The surface this binder covers is mostly greasy, with charge at its edges. It belongs to a cyclic nucleotide-binding domain-containing protein from bacteria, and it brings together an exposed strand, the proline-rich loop that follows it, and parts of several helices. The binder is a nanobody, a single antibody domain that makes contact through three variable loops (CDR1, CDR2 and CDR3) and part of its framework. Every structure and every effect described here comes from a structure prediction model, not from an experiment, and real binding may differ.

Target sequence: MTPSEKIFSLKGILPFNRLRDSELILIAEITKYRSYAPGEKITSAGRILPKLYITIDGELTAEGPENGEKFPVPQVFGVESLLMDHPIIHSLSASEPGGANCLLINKGHFFTIMYECPELVIGFAETINYSPRIFFQILE

Starting nanobody: EVQLVESGGGLVQAGGSLGLSCSASGLILSLFDDGWYRQAPGKQREFVARIRPLGSTGYADTVKGRFTISRDNAKNTVYLQMNSLKPEDTAVYYCSSLDILLTAYWGQGTLVTVSS

Co-folded model of the target and the binder:
Amino acid sequence: MTPSEKIFSLKGILPFNRLRDSELILIAEITKYRSYAPGEKITSAGRILPKLYITIDGELTAEGPENGEKFPVPQVFGVESLLMDHPIIHSLSASEPGGANCLLINKGHFFTIMYECPELVIGFAETINYSPRIFFQILE
Amino acid sequence: EVQLVESGGGLVQAGGSLGLSCSASGLILSLFDDGWYRQAPGKQREFVARIRPLGSTGYADTVKGRFTISRDNAKNTVYLQMNSLKPEDTAVYYCSSLDILLTAYWGQGTLVTVSS
């Protein structure tokens, strides 16, 4: 997947759509593209997720630990596990029938983009009920 | 305090149409994955439809082509238009908002009954 294709896809995803082109270029450089077949398992419940998942096409499905309830996952997933080293409580798979295409960011690069792209800190904080200042302090 | 309030449920004949709405306070719906779920008696709650922050939609196979999710960001309200209703669509319909930590906020539910 070309850098230009990655940038175009990211412009359709909150909060990446708020970023300047220079910031999107940085993110395109550090992301790895991965395609998941329909129903392909990504991780089991109880694992620490070592990456941020950005779904650019298709969808991920989460399955809850207690009753097996299934629901579609937001396009951006994994922020809590990267910040807090908390195991995820859901199992994750690529949805059927369409699968999922993702951009992946490892933990080290995730902290780099948080420092280089302040609009991401604000964007993530808005979607997880943290203030941007508290969220930034966690990154230090 | 987050509050999601559904309205628009009722009794409708098979083949009919019904519109649901969900008004939110305490969160901005356009920042979350908003959706509709339903629970029929004796069954698990199941996914119906979702709308992403920038407007892309997704549907359960059982409702594709019949149901439409939409959102009015100015009114902080998400809608479900249900057409060609069938008796098996009878359920309590719940509005939801899902954050990137998979924390879900739920409404109280609204009953939809489809008679044959």

Numbering runs sequentially along each chain as shown. In the starting model, CDR3 of the binder supplies Leu98, Ile100, Leu101 and Leu102, which meet target residues Phe71, Pro74, Phe77, Val79, Phe124 and Ile128. CDR2 places Leu54 against target Gly12, Ile13 and Asn17. At the edges, binder Arg45 forms a salt bridge with target Glu69, and binder Arg50 forms one with target Glu59. CDR1 adds Phe32 and Asp33. Each mutant below is compared with the parent, the best design so far.

### Asparagine at position 52

The first mutant has asparagine in place of Arg52, in CDR2, and it is a much poorer predicted binder than the parent. Arg52 hydrogen-bonds to the backbone of target Gly58 and lies against Gln75. With asparagine, the model no longer settles on a reliable placement, so there are no new contacts to compare. Asparagine is shorter and uncharged, and probably cannot cover both neighbors. The parent is unchanged.

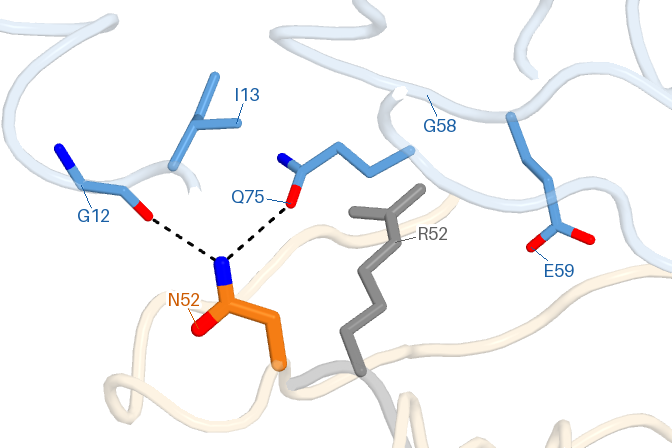
Asparagine (orange) in place of Arg52 (gray), with target residues Gly12, Ile13, Gly58, Glu59 and Gln75 in blue. Here and below, any dashes link polar atoms that lie close in one sampled model; the text follows the consensus of the predictions, so the two can differ.

### Arginine at position 54

This mutant carries arginine in place of Leu54, also in CDR2. The calculation strongly disfavors it. Leu54 nestles against target Gly12, Ile13 and Asn17, while the arginine version has no dependable predicted pose. A long, charged side chain is likely a bad match for a spot that holds a compact, greasy one. The parent stays as it is.

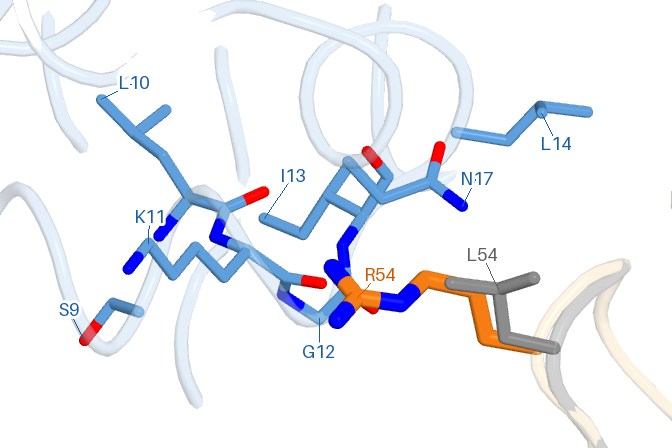
Arginine in place of Leu54, drawn on the parent's pose, near target residues Lys11, Gly12, Ile13 and Asn17.

### Isoleucine at position 33

Here isoleucine stands in place of Asp33 in CDR1, and the substitution is predicted to be very harmful. Asp33 rests against target Pro74, and its replacement leaves the model without a trustworthy interface. The change removes a negative charge and adds greasy bulk, and the loss of charge may be what matters. One contact with a proline does not explain so large an effect. The starting design remains the parent.

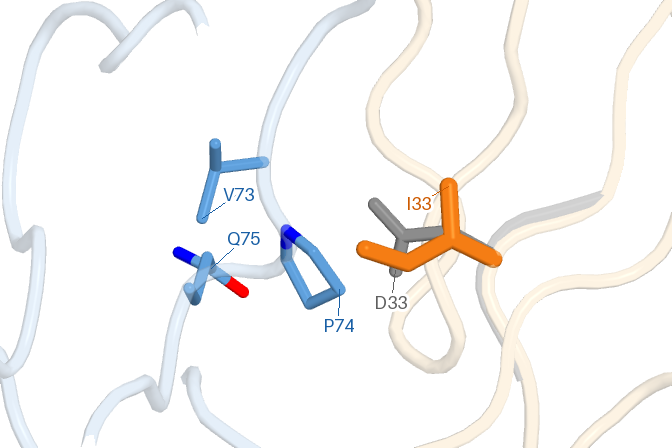
Isoleucine in place of Asp33, drawn on the parent's pose, near target residues Val73, Pro74 and Gln75.

### Serine at position 33

The same position now receives serine in place of Asp33. This mutant, too, is expected to bind far less well than the parent, and its placement on the target is again uncertain. Serine is small and polar, so greasy bulk cannot be the problem here. What it shares with isoleucine is the missing negative charge, which fits the idea that the charge counts. Asp33 is kept.

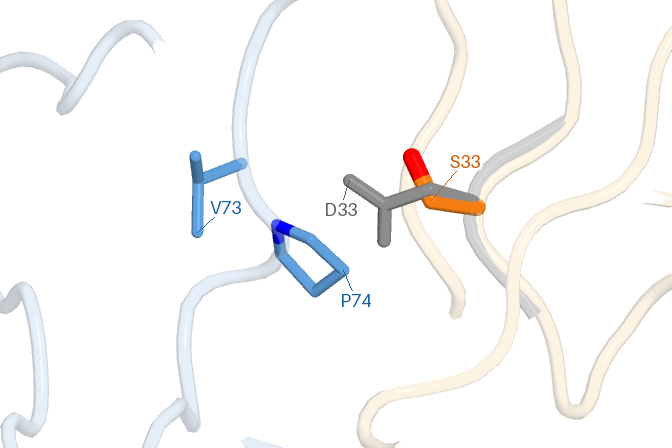
Serine in place of Asp33, drawn on the parent's pose, near target residues Val73 and Pro74.

### Tyrosine at position 32 with serine at position 104

Two substitutions arrive together: tyrosine in place of Phe32 in CDR1, and serine in place of Ala104 in CDR3. The pair is a much poorer predicted binder. Phe32 packs against target Thr127, whereas Ala104 has no steady contact with the target. The model finds no secure pose for the double mutant. Tyrosine's added hydroxyl may be unwelcome, but the two changes cannot be separated. The parent is retained.

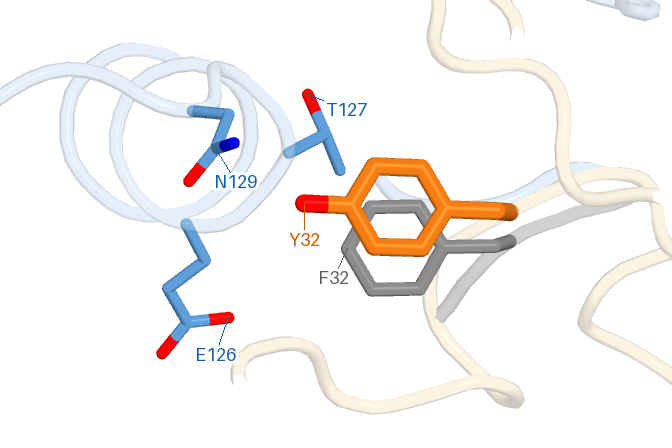
Tyrosine in place of Phe32, near target residues Glu126, Thr127 and Asn129.

### Histidine at position 54

Histidine in place of Leu54 is expected to hurt badly. The leucine's neighbors are again target Gly12, Ile13 and Asn17, and again the mutant cannot be placed with confidence. Histidine is less bulky than arginine and often neutral, but it is still polar. Polarity, more than length, is therefore the likelier objection at this spot. Leu54 stays in the parent.

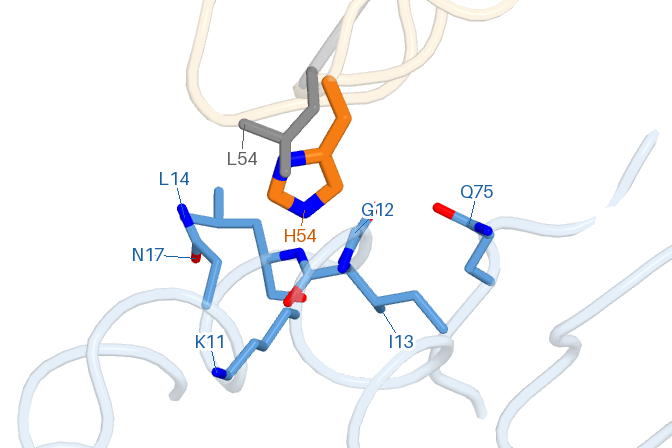
Histidine in place of Leu54, drawn on the parent's pose, near target residues Gly12, Ile13, Asn17 and Gln75.

### Tryptophan at position 32

This mutant has tryptophan in place of Phe32, and the calculation disfavors it by a wide margin. The phenylalanine sits on target Thr127. Tryptophan keeps the aromatic character but is considerably larger, and the predicted complex loses its definition. The extra size is probably more than this site can take. Phe32 remains for now.

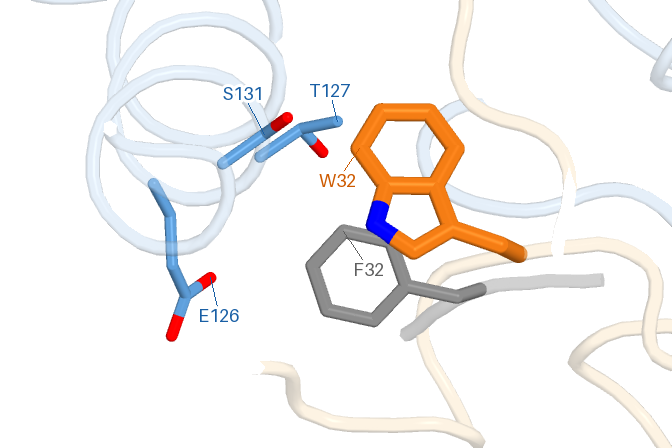
Tryptophan in place of Phe32, near target residues Glu126, Thr127 and Ser131.

### Tyrosine at position 102

Tyrosine in place of Leu102, in CDR3, makes a much poorer predicted binder. Leu102 is among the best-surrounded side chains of the binder, touching target Phe71, Pro74, Phe77 and His90. No reliable arrangement emerges with tyrosine. Its larger ring and polar hydroxyl are probably hard to fit among so many close neighbors. The parent does not change.

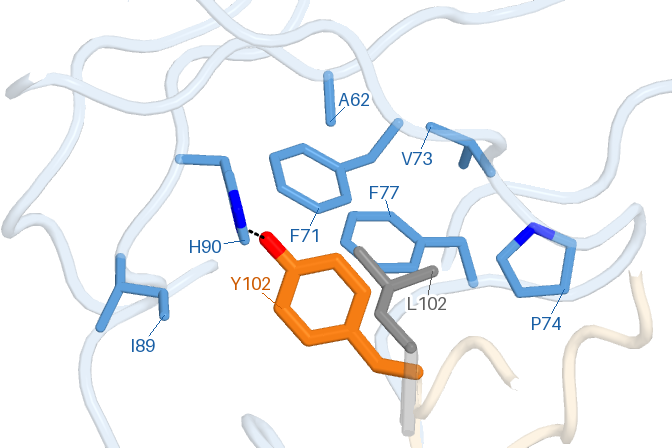
Tyrosine in place of Leu102, near target residues Phe71, Pro74, Phe77 and His90.

### Leucine at position 32

Leucine in place of Phe32 gives a better predicted binder, and this mutant becomes the parent. The contacts do not show why: Leu32 only grazes target Thr127, where the phenylalanine packed firmly, and the binder's Ile100 also lets go of Thr127. Leucine is smaller and not aromatic, so one possibility is that this site simply prefers less bulk, in line with the tryptophan result.

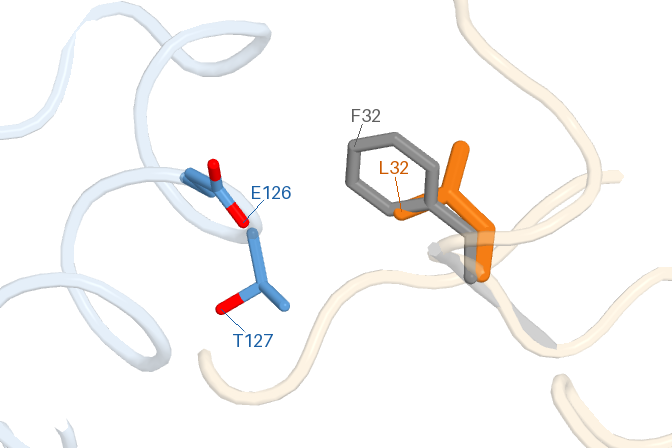
Leucine in place of Phe32, near target residues Glu126 and Thr127.

### Leucine at position 28 with glutamate at position 33

Two CDR1 substitutions are combined: leucine in place of Ile28 and glutamate in place of Asp33. Together they are predicted to be very harmful. Ile28 has no steady contact with the target, while Asp33 lies on Pro74, and the double mutant has no settled pose. Glutamate keeps the negative charge but is longer, so charge alone may not be enough, though the change at position 28 clouds the reading. The parent with Leu32 stands.

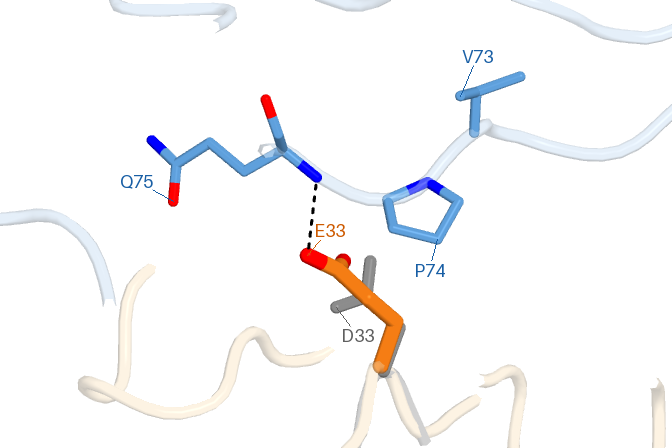
Glutamate in place of Asp33, near target residues Val73, Pro74 and Gln75.

### Asparagine at position 99

Asparagine in place of Asp99, in CDR3, is predicted to be helpful, and it is carried forward into the parent. The aspartate only brushes target Pro74 and Thr127, whereas Asn99 packs against Ile128. The two side chains are nearly the same size, so the likely benefit is the removal of a charge that sits poorly beside a greasy isoleucine.

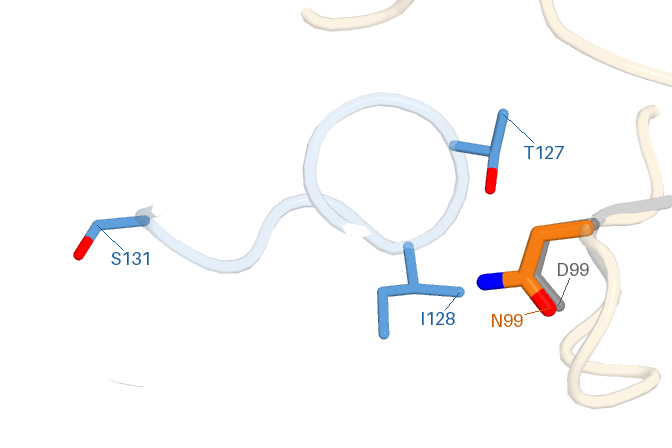
Asparagine in place of Asp99, near target residues Thr127, Ile128 and Ser131.

### Glutamine at position 54 with valine at position 99

This mutant joins glutamine in place of Leu54 with valine in place of Asn99, and it is a far poorer predicted binder. In the parent, Leu54 meets target Gly12, Ile13 and Asn17, and Asn99 meets Ile128. Neither set of contacts can be traced in the mutant, whose pose is unreliable. Glutamine is another polar side chain at position 54, a plausible cause, but the share due to valine is unknown. Both parent residues stay.

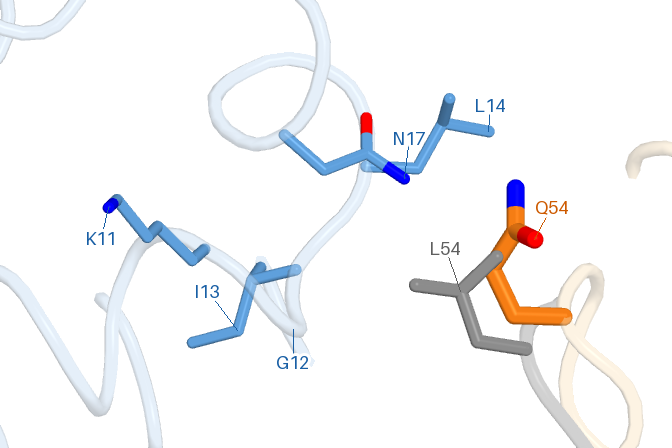
Glutamine in place of Leu54, near target residues Gly12, Ile13, Leu14 and Asn17.

### Serine at position 98

Serine in place of Leu98, in CDR3, is expected to hurt, though less severely than most of the losing changes above. Leu98 packs on target Phe71 and Pro74; Ser98 keeps Pro74 and trades Phe71 for Pro72. Nearby, binder Phe47 and Arg50 lose their contact with Pro72, while Asp33 gains a hydrogen bond to the backbone of Gln75. The small, polar serine probably offers too little greasy surface, and the gains do not make up for it. Leu98 is kept.

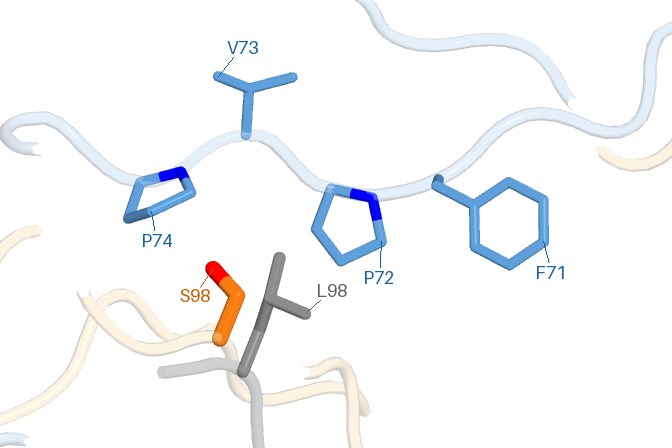
Serine in place of Leu98, near target residues Phe71, Pro72, Val73 and Pro74.

### Isoleucine at position 54

With isoleucine in place of Leu54, the mutant is a much poorer predicted binder, even though the side chain stays greasy. Of the leucine's three neighbors, only target Gly12 is still in contact; Ile13 and Asn17 are lost. Isoleucine has the same number of atoms but branches closer to the backbone, so shape seems to matter here as well as polarity. The parent keeps Leu54.

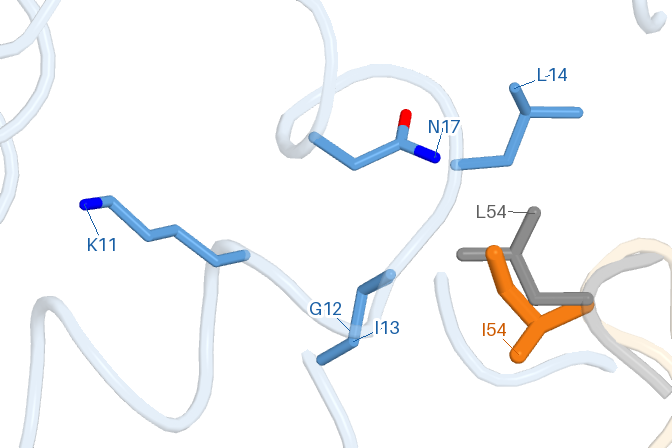
Isoleucine in place of Leu54, near target residues Gly12, Ile13, Leu14 and Asn17.

### Serine at positions 100 and 102

Serine replaces both Ile100 and Leu102 in CDR3, and the calculation strongly disfavors the pair. Ile100 packs on target Val76, Val79, Phe124 and Ile128; Ser100 has only a hydrogen bond to Thr127. Leu102 gives up Phe71, Pro74 and His90, leaving Ser102 with a faint touch on Phe77. Losing two greasy side chains probably costs more than the new polar contacts return, but the mutant cannot say which loss weighs more. The parent is untouched.

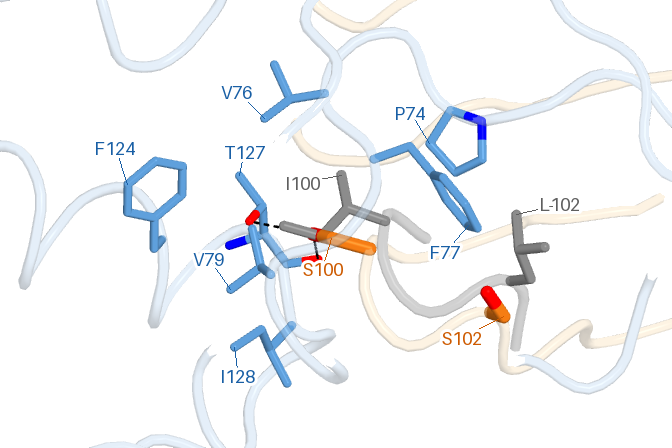
Serine in place of Ile100 and of Leu102, near target residues Phe77, Val79, Phe124, Thr127 and Ile128.

### Aspartate at position 30 with phenylalanine at position 101

Aspartate in place of Ser30 in CDR1 comes with phenylalanine in place of Leu101 in CDR3. The double mutant is a better predicted binder and becomes the parent. Position 30 only skims target Leu14 before and after. Phe101 keeps the leucine's contacts with Glu80 and Ile128 and adds Val79, while Ile100 lets go of Val76. The larger ring probably covers more greasy surface, though the contribution of Asp30 is not isolated.

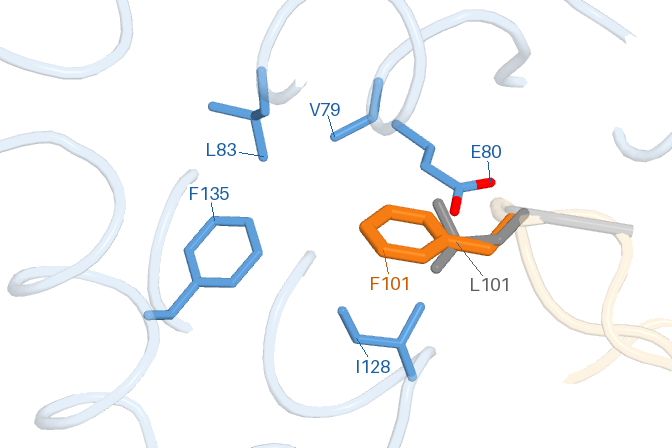
Phenylalanine in place of Leu101, near target residues Val79, Glu80, Leu83, Ile128 and Phe135.

### Glycine at position 99

Glycine in place of Asn99 is predicted to be very harmful. Asn99 packs on target Ile128, while Gly99, with no side chain, barely meets Pro74. Other binder contacts slip too: Leu31 leaves Leu14, Arg50 leaves Pro72 and Ile100 leaves Phe124, while Leu54 gains Leu14 and Leu102 gains Ala62. Glycine also makes a loop more flexible, which may add to the loss. Asn99 stays in the parent.

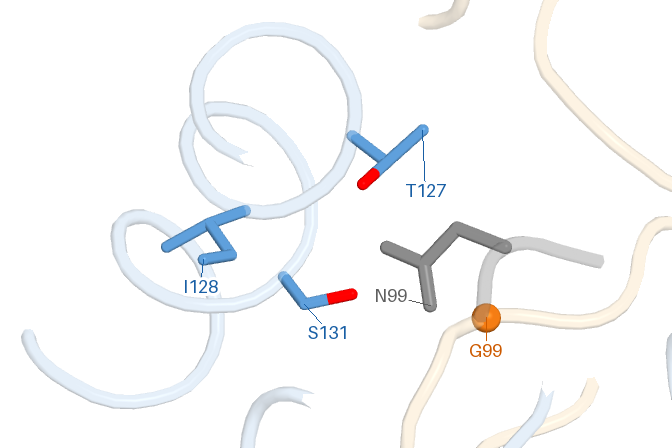
Glycine in place of Asn99, near target residues Thr127, Ile128 and Ser131.

### Arginine at position 26

Arginine in place of Gly26, at the start of CDR1, is predicted to be harmless: the mutant ranks about level with the parent. Both residues graze target Asn129 and nothing more. The position seems to lie too far out for even a large, charged side chain to matter much. The substitution is not carried forward.

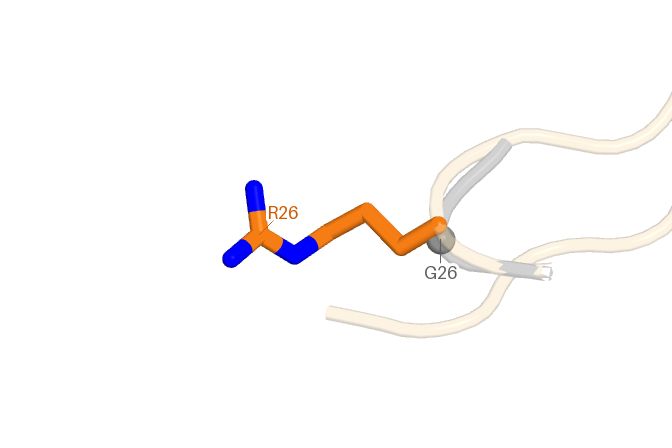
Arginine in place of Gly26, with no target residue close enough to be drawn.

### The best design and what the target wants

The best design overall is the parent that carries Asp30, Leu32, Asn99 and Phe101. It is a far better predicted binder than the starting nanobody, and the model is confident of its interface.

Final nanobody: EVQLVESGGGLVQAGGSLGLSCSASGLILDLLDDGWYRQAPGKQREFVARIRPLGSTGYADTVKGRFTISRDNAKNTVYLQMNSLKPEDTAVYYCSSLNIFLTAYWGQGTLVTVSS

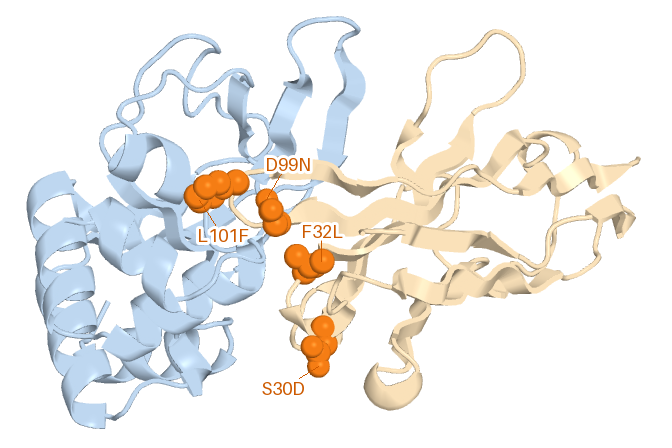
The whole final complex, with the target in pale blue, the binder in pale orange and the side chains that differ from the start as orange spheres.

The predictions favor a greasy CDR3 against target Phe71, Pro74, Phe77, Val79, Phe124 and Ile128. Leucine suits position 98, where serine is disfavored, and position 102, where tyrosine fails. Isoleucine at 100 looks valuable, but it is tested only together with 102. Phenylalanine at 101 appears to help, with the doubt that Asp30 arrives alongside it. At 99, next to Ile128, asparagine is favored over aspartate and glycine; valine is tried only beside a harmful-looking change.

In CDR2, position 54 calls for leucine itself: arginine, histidine and isoleucine all fail there, as does glutamine in a pair. Arg52 should stay, since asparagine is too poor a substitute. In CDR1, position 32 prefers leucine to phenylalanine, and larger aromatic residues are best avoided. Asp33 tolerates neither isoleucine nor serine, and glutamate fares no better in a pair, though the contacts only partly explain why.

The salt bridges from Arg45 to target Glu69 and from Arg50 to target Glu59 persist in the final model. So do the framework contacts of Tyr37, Gln44 and Phe47 along the target strand. None of these five residues is tested by substitution, so keeping them is the cautious choice, not a demonstrated need.